# Tuning an antibody against a Solitalea koreensis protein

The target is a DUF4890 domain-containing protein from Solitalea koreensis, possibly just one domain of it. Its binding site is mostly helical, mixing charged and hydrophobic side chains.

Target sequence: MLFLFTRVQAQQTIPTAEERSTKLTEWMKTNLHLTAEQVPKVHDINLKYAKKTDDLMLGNHSKEDKMHITKVNNQAKEGELKMVFTEDQFKTYKAKKEEMKKEIQDEMKKQ

Starting antibody Fv: VH: QVQLTESGPGLVAPSQSLSITCTVSGFSLTRFTVHWVRQPPGKGLEWLVVIESDGDTTYNSALKSRLSISKDNSKSQVFLKMNSLQTDDTAMYYCARVYDMDYWGQGTTLTVSS VL: DIELTQSPATLSVTPGDSVSLSCRASQSIFAPIHWYQQKSHESPRLLIKYGDLLSSGIPSRFSGSGSGTDFTLSINSVETEDFGMYFCQQSFNLPLTFGGGTKLEIK

Structure prediction before any mutation:
Amino acid sequence: MLFLFTRVQAQQTIPTAEERSTKLTEWMKTNLHLTAEQVPKVHDINLKYAKKTDDLMLGNHSKEDKMHITKVNNQAKEGELKMVFTEDQFKTYKAKKEEMKKEIQDEMKKQ
Amino acid sequence: QVQLTESGPGLVAPSQSLSITCTVSGFSLTRFTVHWVRQPPGKGLEWLVVIESDGDTTYNSALKSRLSISKDNSKSQVFLKMNSLQTDDTAMYYCARVYDMDYWGQGTTLTVSS
Amino acid sequence: DIELTQSPATLSVTPGDSVSLSCRASQSIFAPIHWYQQKSHESPRLLIKYGDLLSSGIPSRFSGSGSGTDFTLSINSVETEDFGMYFCQQSFNLPLTFGGGTKLEIK
């Protein structure tokens, strides 16, 4: 019984939007040196776009539309982050995006 | 094929509660968000609430104290309740899916009248 | 809340005319704006999603453009079935909000 429940939970380990946004915000806090005032603003942005990603990817859009909408959402997210980040934080974020994505994926697998 | 269908009481007296159901087919509520939107006669559209695929909810703050949304994924049904109805709650009530609302139900009319 | 202001309130045109409908947001929303047509006694129908993407089954005479705060729905060579109400809607922030609508009517 316990092992079947654990296996079902492992099969349902796709992270929620809240979980993904929390991990991403922790990465940004550490790697961009976010202030205490910035953290909740950045978390709200990350959660918002995690939910938009779920809506897009679970929806029934064509492959071409999904690619276009992803670009639109990424540009919008970066625009919002730029309003919260300092210029140096934003430059660091842009330079480290691919490293960030890989590190977050590796962190989520440890759960 | 994707369909959404609203069902509700039609006519309700003031101060009573509205309960309306959105029954969906052709897609799973575990994968798609559902929104409620209303339209008073001859007027524009007002968004009320969303229920996310994971069950998270967000309400229009102007109506939050009177609204409740829930769903039963296995029955493909989304439920909207609104308390303390007033005559200006008279409207067509629609359910629609996803944030760019690619499919809408036909709507159900609510009339709040003495 | 993001307010969407549509103009004009009414457009009177002859079939074959080309028209543009305006939607202005109270703050920058980049591109998650959607356009709907609503004919008398019908549900809204999605025409354009995310500013410029044509929805499935919508004729190519419809197009969307704009960014930031100013968005436009264009209809090239209006047909008789195009008369009705047009609404814009933003999905940049919750609550989702709609414009007040533009009525496209026959002159």

Numbering runs sequentially along each chain. Initially, the heavy chain meets target Lys51, Asp55 and Leu58, while the light chain reaches target Lys48, Lys52 and the stretch from His61 to Glu80. Every structure and outcome here is a computer prediction rather than a measurement. Each step modifies the best design so far, called the current lead.

## Step 1: Heavy-chain Asp100Tyr

Problem: What does Asp100Tyr do in CDR-H3?

Solution: It scores far below the starting design. The mutation removes a negative charge near target Asp55, but the model can no longer place the antibody reliably. The ring may be too bulky here.

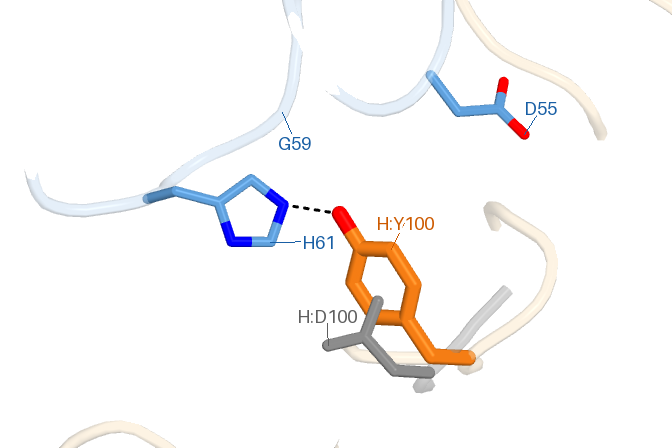
Heavy-chain Asp100Tyr near target Asp55, Gly59 and His61, with the old side chain gray, the new one orange and target residues blue. Only one of the repeated predictions is pictured each time, with dashes for its possible hydrogen bonds; some don't hold up in repeat predictions, and the text doesn't count them.

## Step 2: Heavy-chain Thr33His

Problem: How does Thr33His fare in CDR-H1?

Solution: It is predicted to stabilize the complex and becomes the current lead. Threonine's hydrogen bond to target Asp55 gives way to histidine packing, and heavy-chain Glu52 gains a salt bridge to target Lys51. The larger side chain may fill this space better while remaining polar.

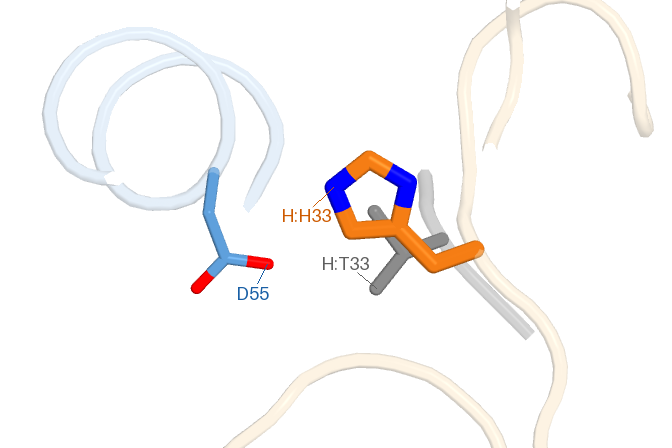
Heavy-chain Thr33His beside target Asp55.

## Step 3: Heavy-chain Arg31Gly

Problem: What follows from Arg31Gly in the same loop?

Solution: Binding becomes much less likely, by the model. Arginine rests against target Leu58, whereas the variant has no dependable placement. Glycine's flexibility may unsettle the loop.

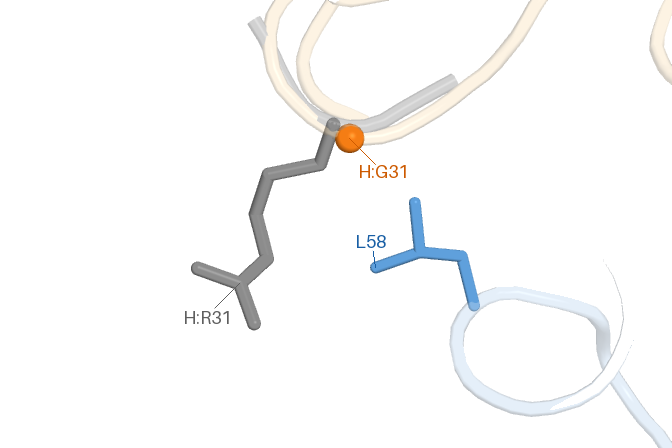
Heavy-chain Arg31Gly overlaid on the earlier pose, with target Leu58.

## Step 4: Heavy-chain Tyr99Trp + light-chain Ala31Gly

Problem: What happens when Tyr99Trp in CDR-H3 joins Ala31Gly in CDR-L1?

Solution: The pair is expected to help, and both are kept. Where tyrosine grazes target Asp55, tryptophan, with its ring NH donor, makes a hydrogen bond. Glycine loosens alanine's contact with target Val72, and heavy-chain Asp54 replaces Glu52 as the partner of target Lys51. Neither mutation can take sole credit.

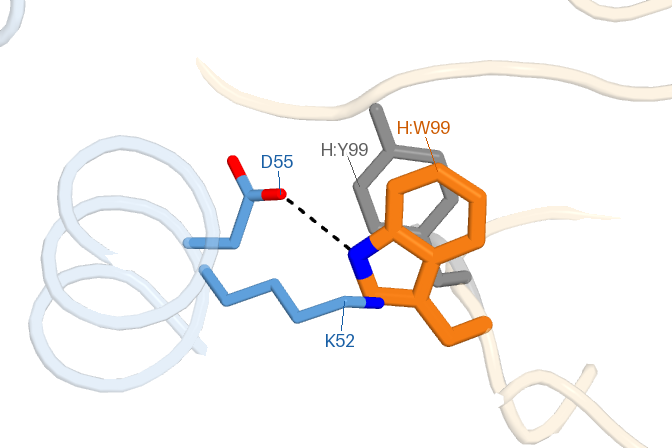
Heavy-chain Tyr99Trp with target Lys52 and Asp55.

## Step 5: Light-chain Ser91Glu

Problem: Does Ser91Glu suit CDR-L3?

Solution: It is predicted to destabilize the complex. A salt bridge to target Lys52 replaces a backbone hydrogen bond, but heavy-chain Arg31, Asp54 and Trp99 lose their respective interactions with target Leu58, Lys51 and Asp55. Accommodating glutamate may shift the heavy chain.

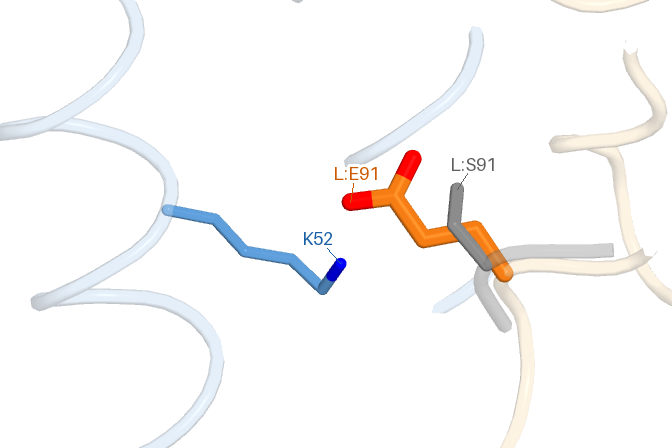
Light-chain Ser91Glu beside target Lys52.

## Step 6: Heavy-chain Arg31Ser + Asp100Glu

Problem: What does Arg31Ser + Asp100Glu do across CDR-H1 and CDR-H3?

Solution: It scores about level with the current lead, which stays. Serine only brushes target Asp55 and Leu58, and glutamate, like aspartate, skims target His61. Arginine's packing on target Leu58 thus seems dispensable, at least in this pairing.

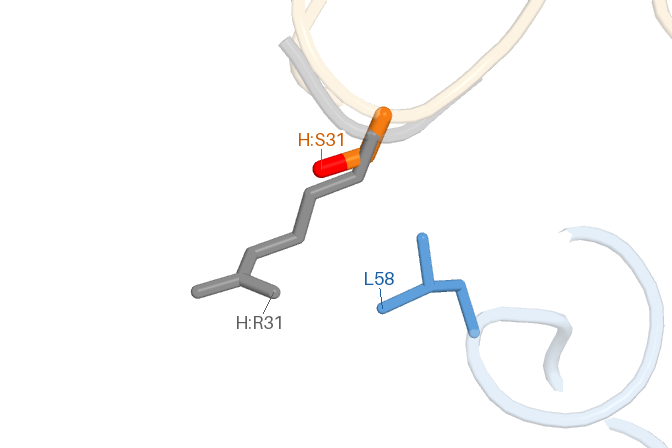
Heavy-chain Arg31Ser near target Leu58.

## Step 7: Light-chain Phe92Leu

Problem: How does CDR-L3 respond to Phe92Leu?

Solution: Predicted binding is essentially unchanged, so phenylalanine stays. Leucine gives up packing on target Ala76 but retains it on Glu80, along with the backbone hydrogen bond to target Lys48.

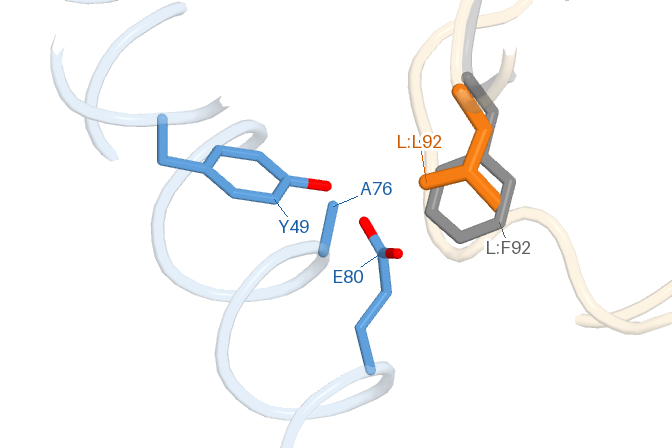
Light-chain Phe92Leu with target Tyr49, Ala76 and Glu80.

## Step 8: Heavy-chain Arg31Tyr

Problem: Does Arg31Tyr suit CDR-H1?

Solution: It is expected to hurt badly. With the arginine that lies against target Leu58 replaced, no trustworthy arrangement emerges. A rigid ring may fit poorly where a flexible or small side chain can sit.

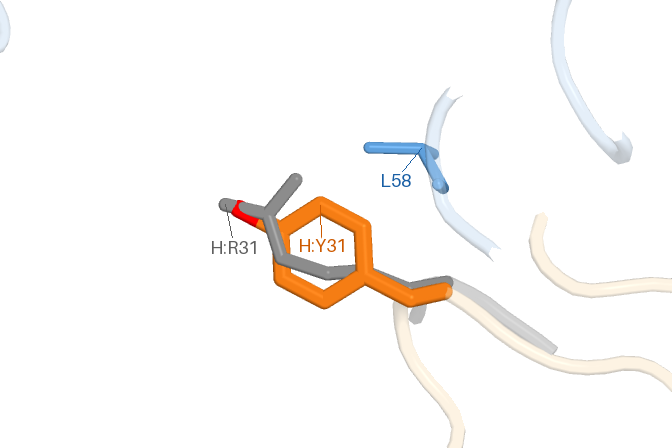
Heavy-chain Arg31Tyr superimposed on the earlier pose, with target Leu58.

## Step 9: Heavy-chain Glu52Tyr

Problem: What is the effect of Glu52Tyr in CDR-H2?

Solution: The variant scores below the current lead. Glutamate lightly touches target Lys51, while tyrosine finds no lasting contact, and heavy-chain Asp54 loses its salt bridge to that lysine. The two acids may attract it together.

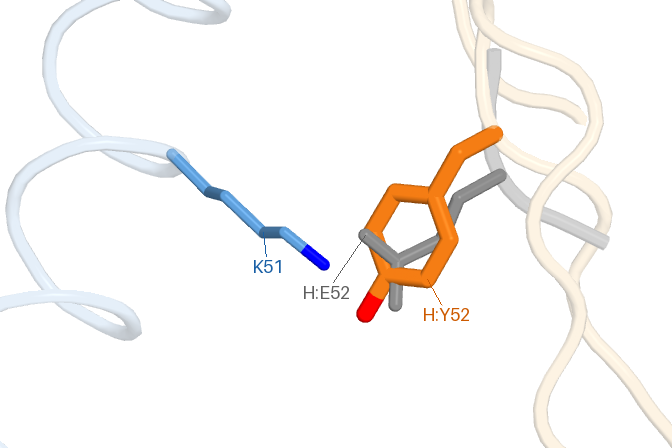
Heavy-chain Glu52Tyr near target Lys51.

## Step 10: Light-chain Gly31Asp

Problem: How does Gly31Asp play out in CDR-L1?

Solution: By the model, this variant is far less likely to bind. Glycine just reaches target Val72, and with aspartate the docking becomes uncertain. A charge beside that hydrophobic residue is plausibly costly.

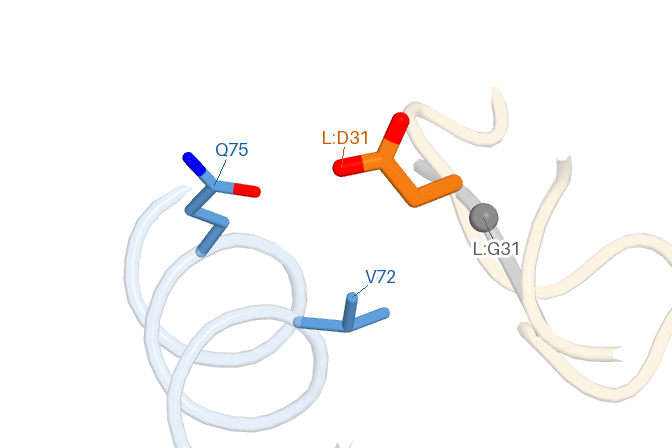
Light-chain Gly31Asp with target Val72 and Gln75.

## Step 11: Light-chain Pro32Leu

Problem: What about Pro32Leu, one position along?

Solution: It scores above the current lead and replaces it. Proline grazes only target Val72, while leucine also brushes Asn73 and Ala76. Heavy-chain Trp99 gains packing on target Asp55. Leucine's longer reach may seat the antibody better.

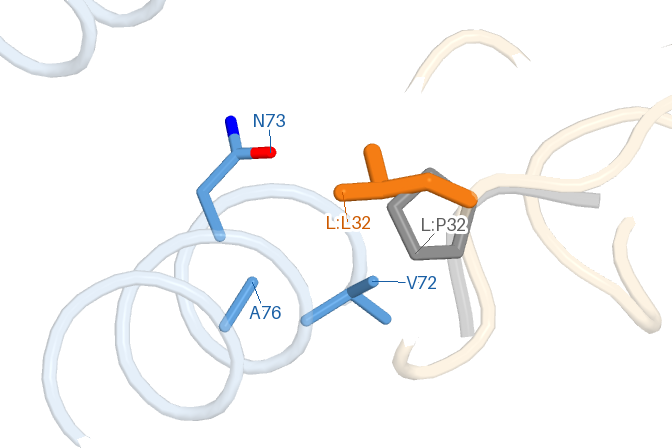
Light-chain Pro32Leu with target Val72, Asn73 and Ala76.

## Step 12: Light-chain Phe92Leu

Problem: How does Phe92Leu in CDR-L3 fare on this new background?

Solution: Again the prediction hardly moves, and the mutation is left out. Leucine holds target Lys48 and Glu80 but loses Ala76. Light-chain Leu32 now packs against target Ala76, and light-chain Tyr50 against target Val72, perhaps compensating.

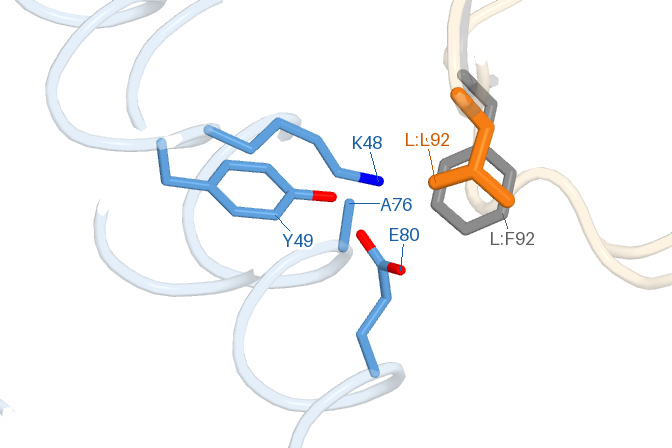
Light-chain Phe92Leu with target Lys48, Tyr49, Ala76 and Glu80.

## Step 13: Light-chain Asp52Ala + Asn93Thr

Problem: What comes of Asp52Ala + Asn93Thr, in CDR-L2 and CDR-L3?

Solution: Together they are predicted to stabilize the complex, and both carry forward. Their respective hydrogen bonds to target His68 and Lys48 disappear. So do light-chain Ser91's bond to target Lys52 and the packing of heavy-chain Trp99 and light-chain Lys49.

In exchange, light-chain Phe30 packs against target Gln75, and light-chain Tyr50 gains a backbone hydrogen bond to target His68. The light chain may settle more comfortably, though these contacts do not fully explain the gain.

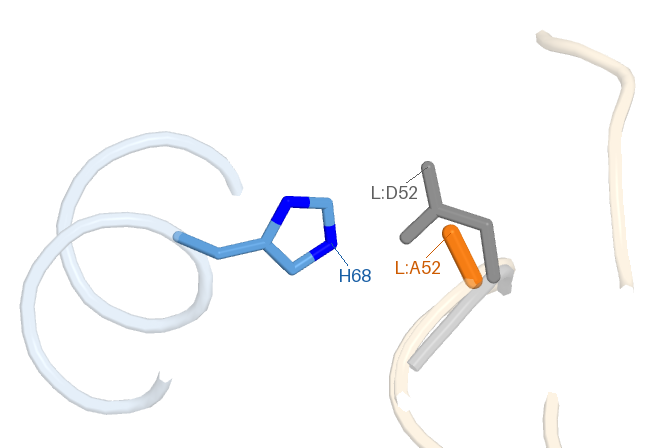
Light-chain Asp52Ala beside target His68.

## Step 14: Heavy-chain Phe32Trp + light-chain Leu53Asn

Problem: How do Phe32Trp in CDR-H1 and Leu53Asn in CDR-L2 combine?

Solution: They score far below the current lead, with no convincing bound structure. Beforehand, phenylalanine skims target Leu58, and leucine nestles against target Asp65, His68 and Ile69. Either added bulk or lost hydrophobic packing could be responsible.

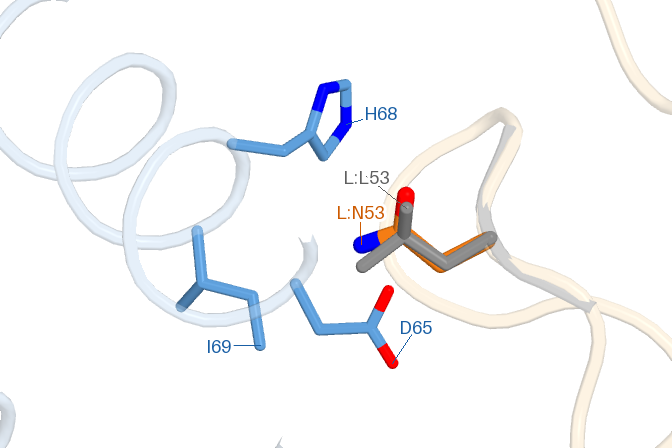
Light-chain Leu53Asn overlaid on the earlier pose, with target Asp65, His68 and Ile69.

## Step 15: Light-chain Gly51Ala

Problem: What does Gly51Ala do in CDR-L2?

Solution: It is expected to make little difference and is not adopted. Neither residue keeps contact with the target.

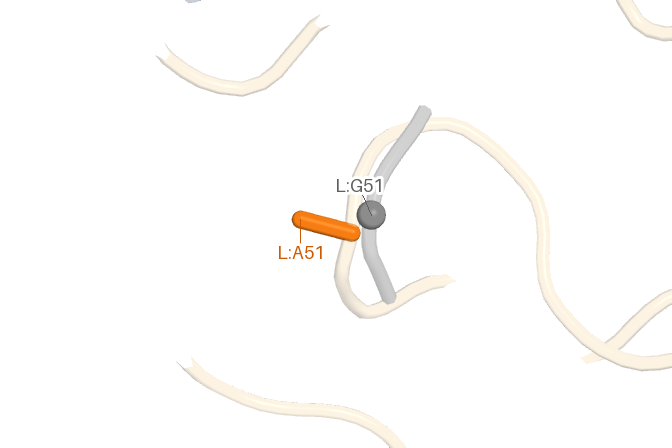
Light-chain Gly51Ala, with no target residue close enough to draw.

## Step 16: Light-chain Leu53Phe + Phe92Tyr

Problem: Does Leu53Phe + Phe92Tyr suit CDR-L2 and CDR-L3?

Solution: The pair is predicted to destabilize the complex sharply. The new phenylalanine keeps target His68 but loses Asp65 and Ile69, while tyrosine preserves its predecessor's contacts. Light-chain Ser91 regains its bond to target Lys52, but light-chain Phe30 and Tyr50 lose their gains from step 13. Suspicion falls on Leu53Phe, though it is not tested alone.

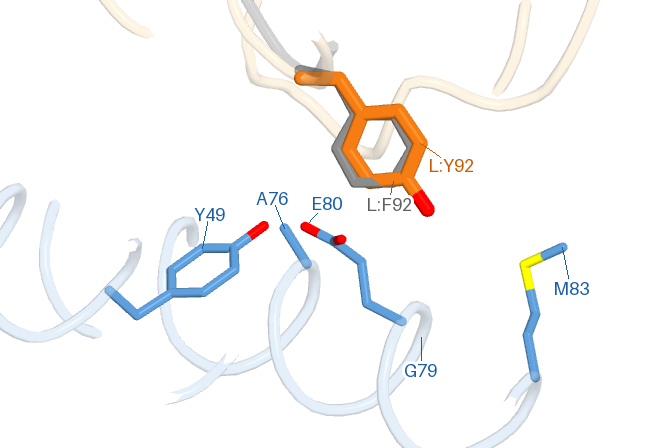
Light-chain Phe92Tyr with target Tyr49, Ala76, Gly79, Glu80 and Met83.

## The resulting design

The best design comes from step 13 and scores far above the start. It carries heavy-chain Thr33His + Tyr99Trp and light-chain Ala31Gly + Pro32Leu + Asp52Ala + Asn93Thr, and the model is confident in its interface.

Final sequence: VH: QVQLTESGPGLVAPSQSLSITCTVSGFSLTRFHVHWVRQPPGKGLEWLVVIESDGDTTYNSALKSRLSISKDNSKSQVFLKMNSLQTDDTAMYYCARVWDMDYWGQGTTLTVSS VL: DIELTQSPATLSVTPGDSVSLSCRASQSIFGLIHWYQQKSHESPRLLIKYGALLSSGIPSRFSGSGSGTDFTLSINSVETEDFGMYFCQQSFTLPLTFGGGTKLEIK

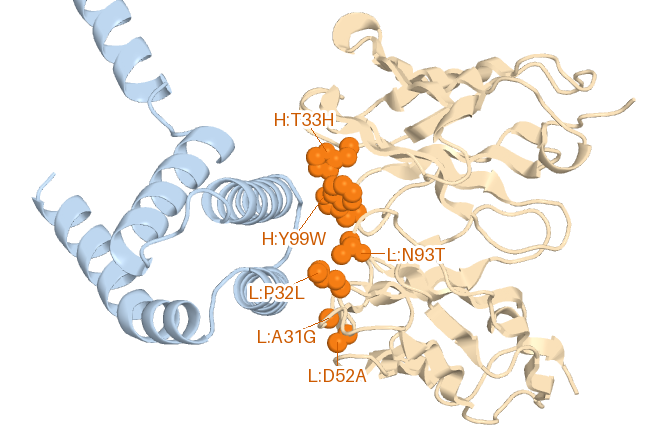
The whole final complex, with the target pale blue, the binder pale orange and side chains that differ from the start as orange spheres.

## What this target wants

On the heavy chain, the predictions favor hydrogen-bonding rings, His33 and Trp99, around target Asp55, and acids, Glu52 and Asp54, forming salt bridges with target Lys51. Heavy-chain Arg31 covers target Leu58, although serine is tolerated alongside Asp100Glu.

On the light chain, they favor hydrophobic packing: Phe30 against target Gln75, Ala76 and Gly79; Leu32 against target Val72; and Tyr50 and Leu53 around target His68 and Ile69. Light-chain position 92 accepts phenylalanine or leucine, both retaining the backbone bond to target Lys48. Light-chain Gly31, Ala52 and Thr93, like heavy-chain Trp99, are supported only as parts of pairs.

The predictions argue against glycine at heavy-chain 31, tyrosine at heavy-chain 31, 52 or 100, acids at light-chain 31 or 91, and probably replacing light-chain Leu53. They favor the fit of both chains together over any single added salt bridge or hydrogen bond.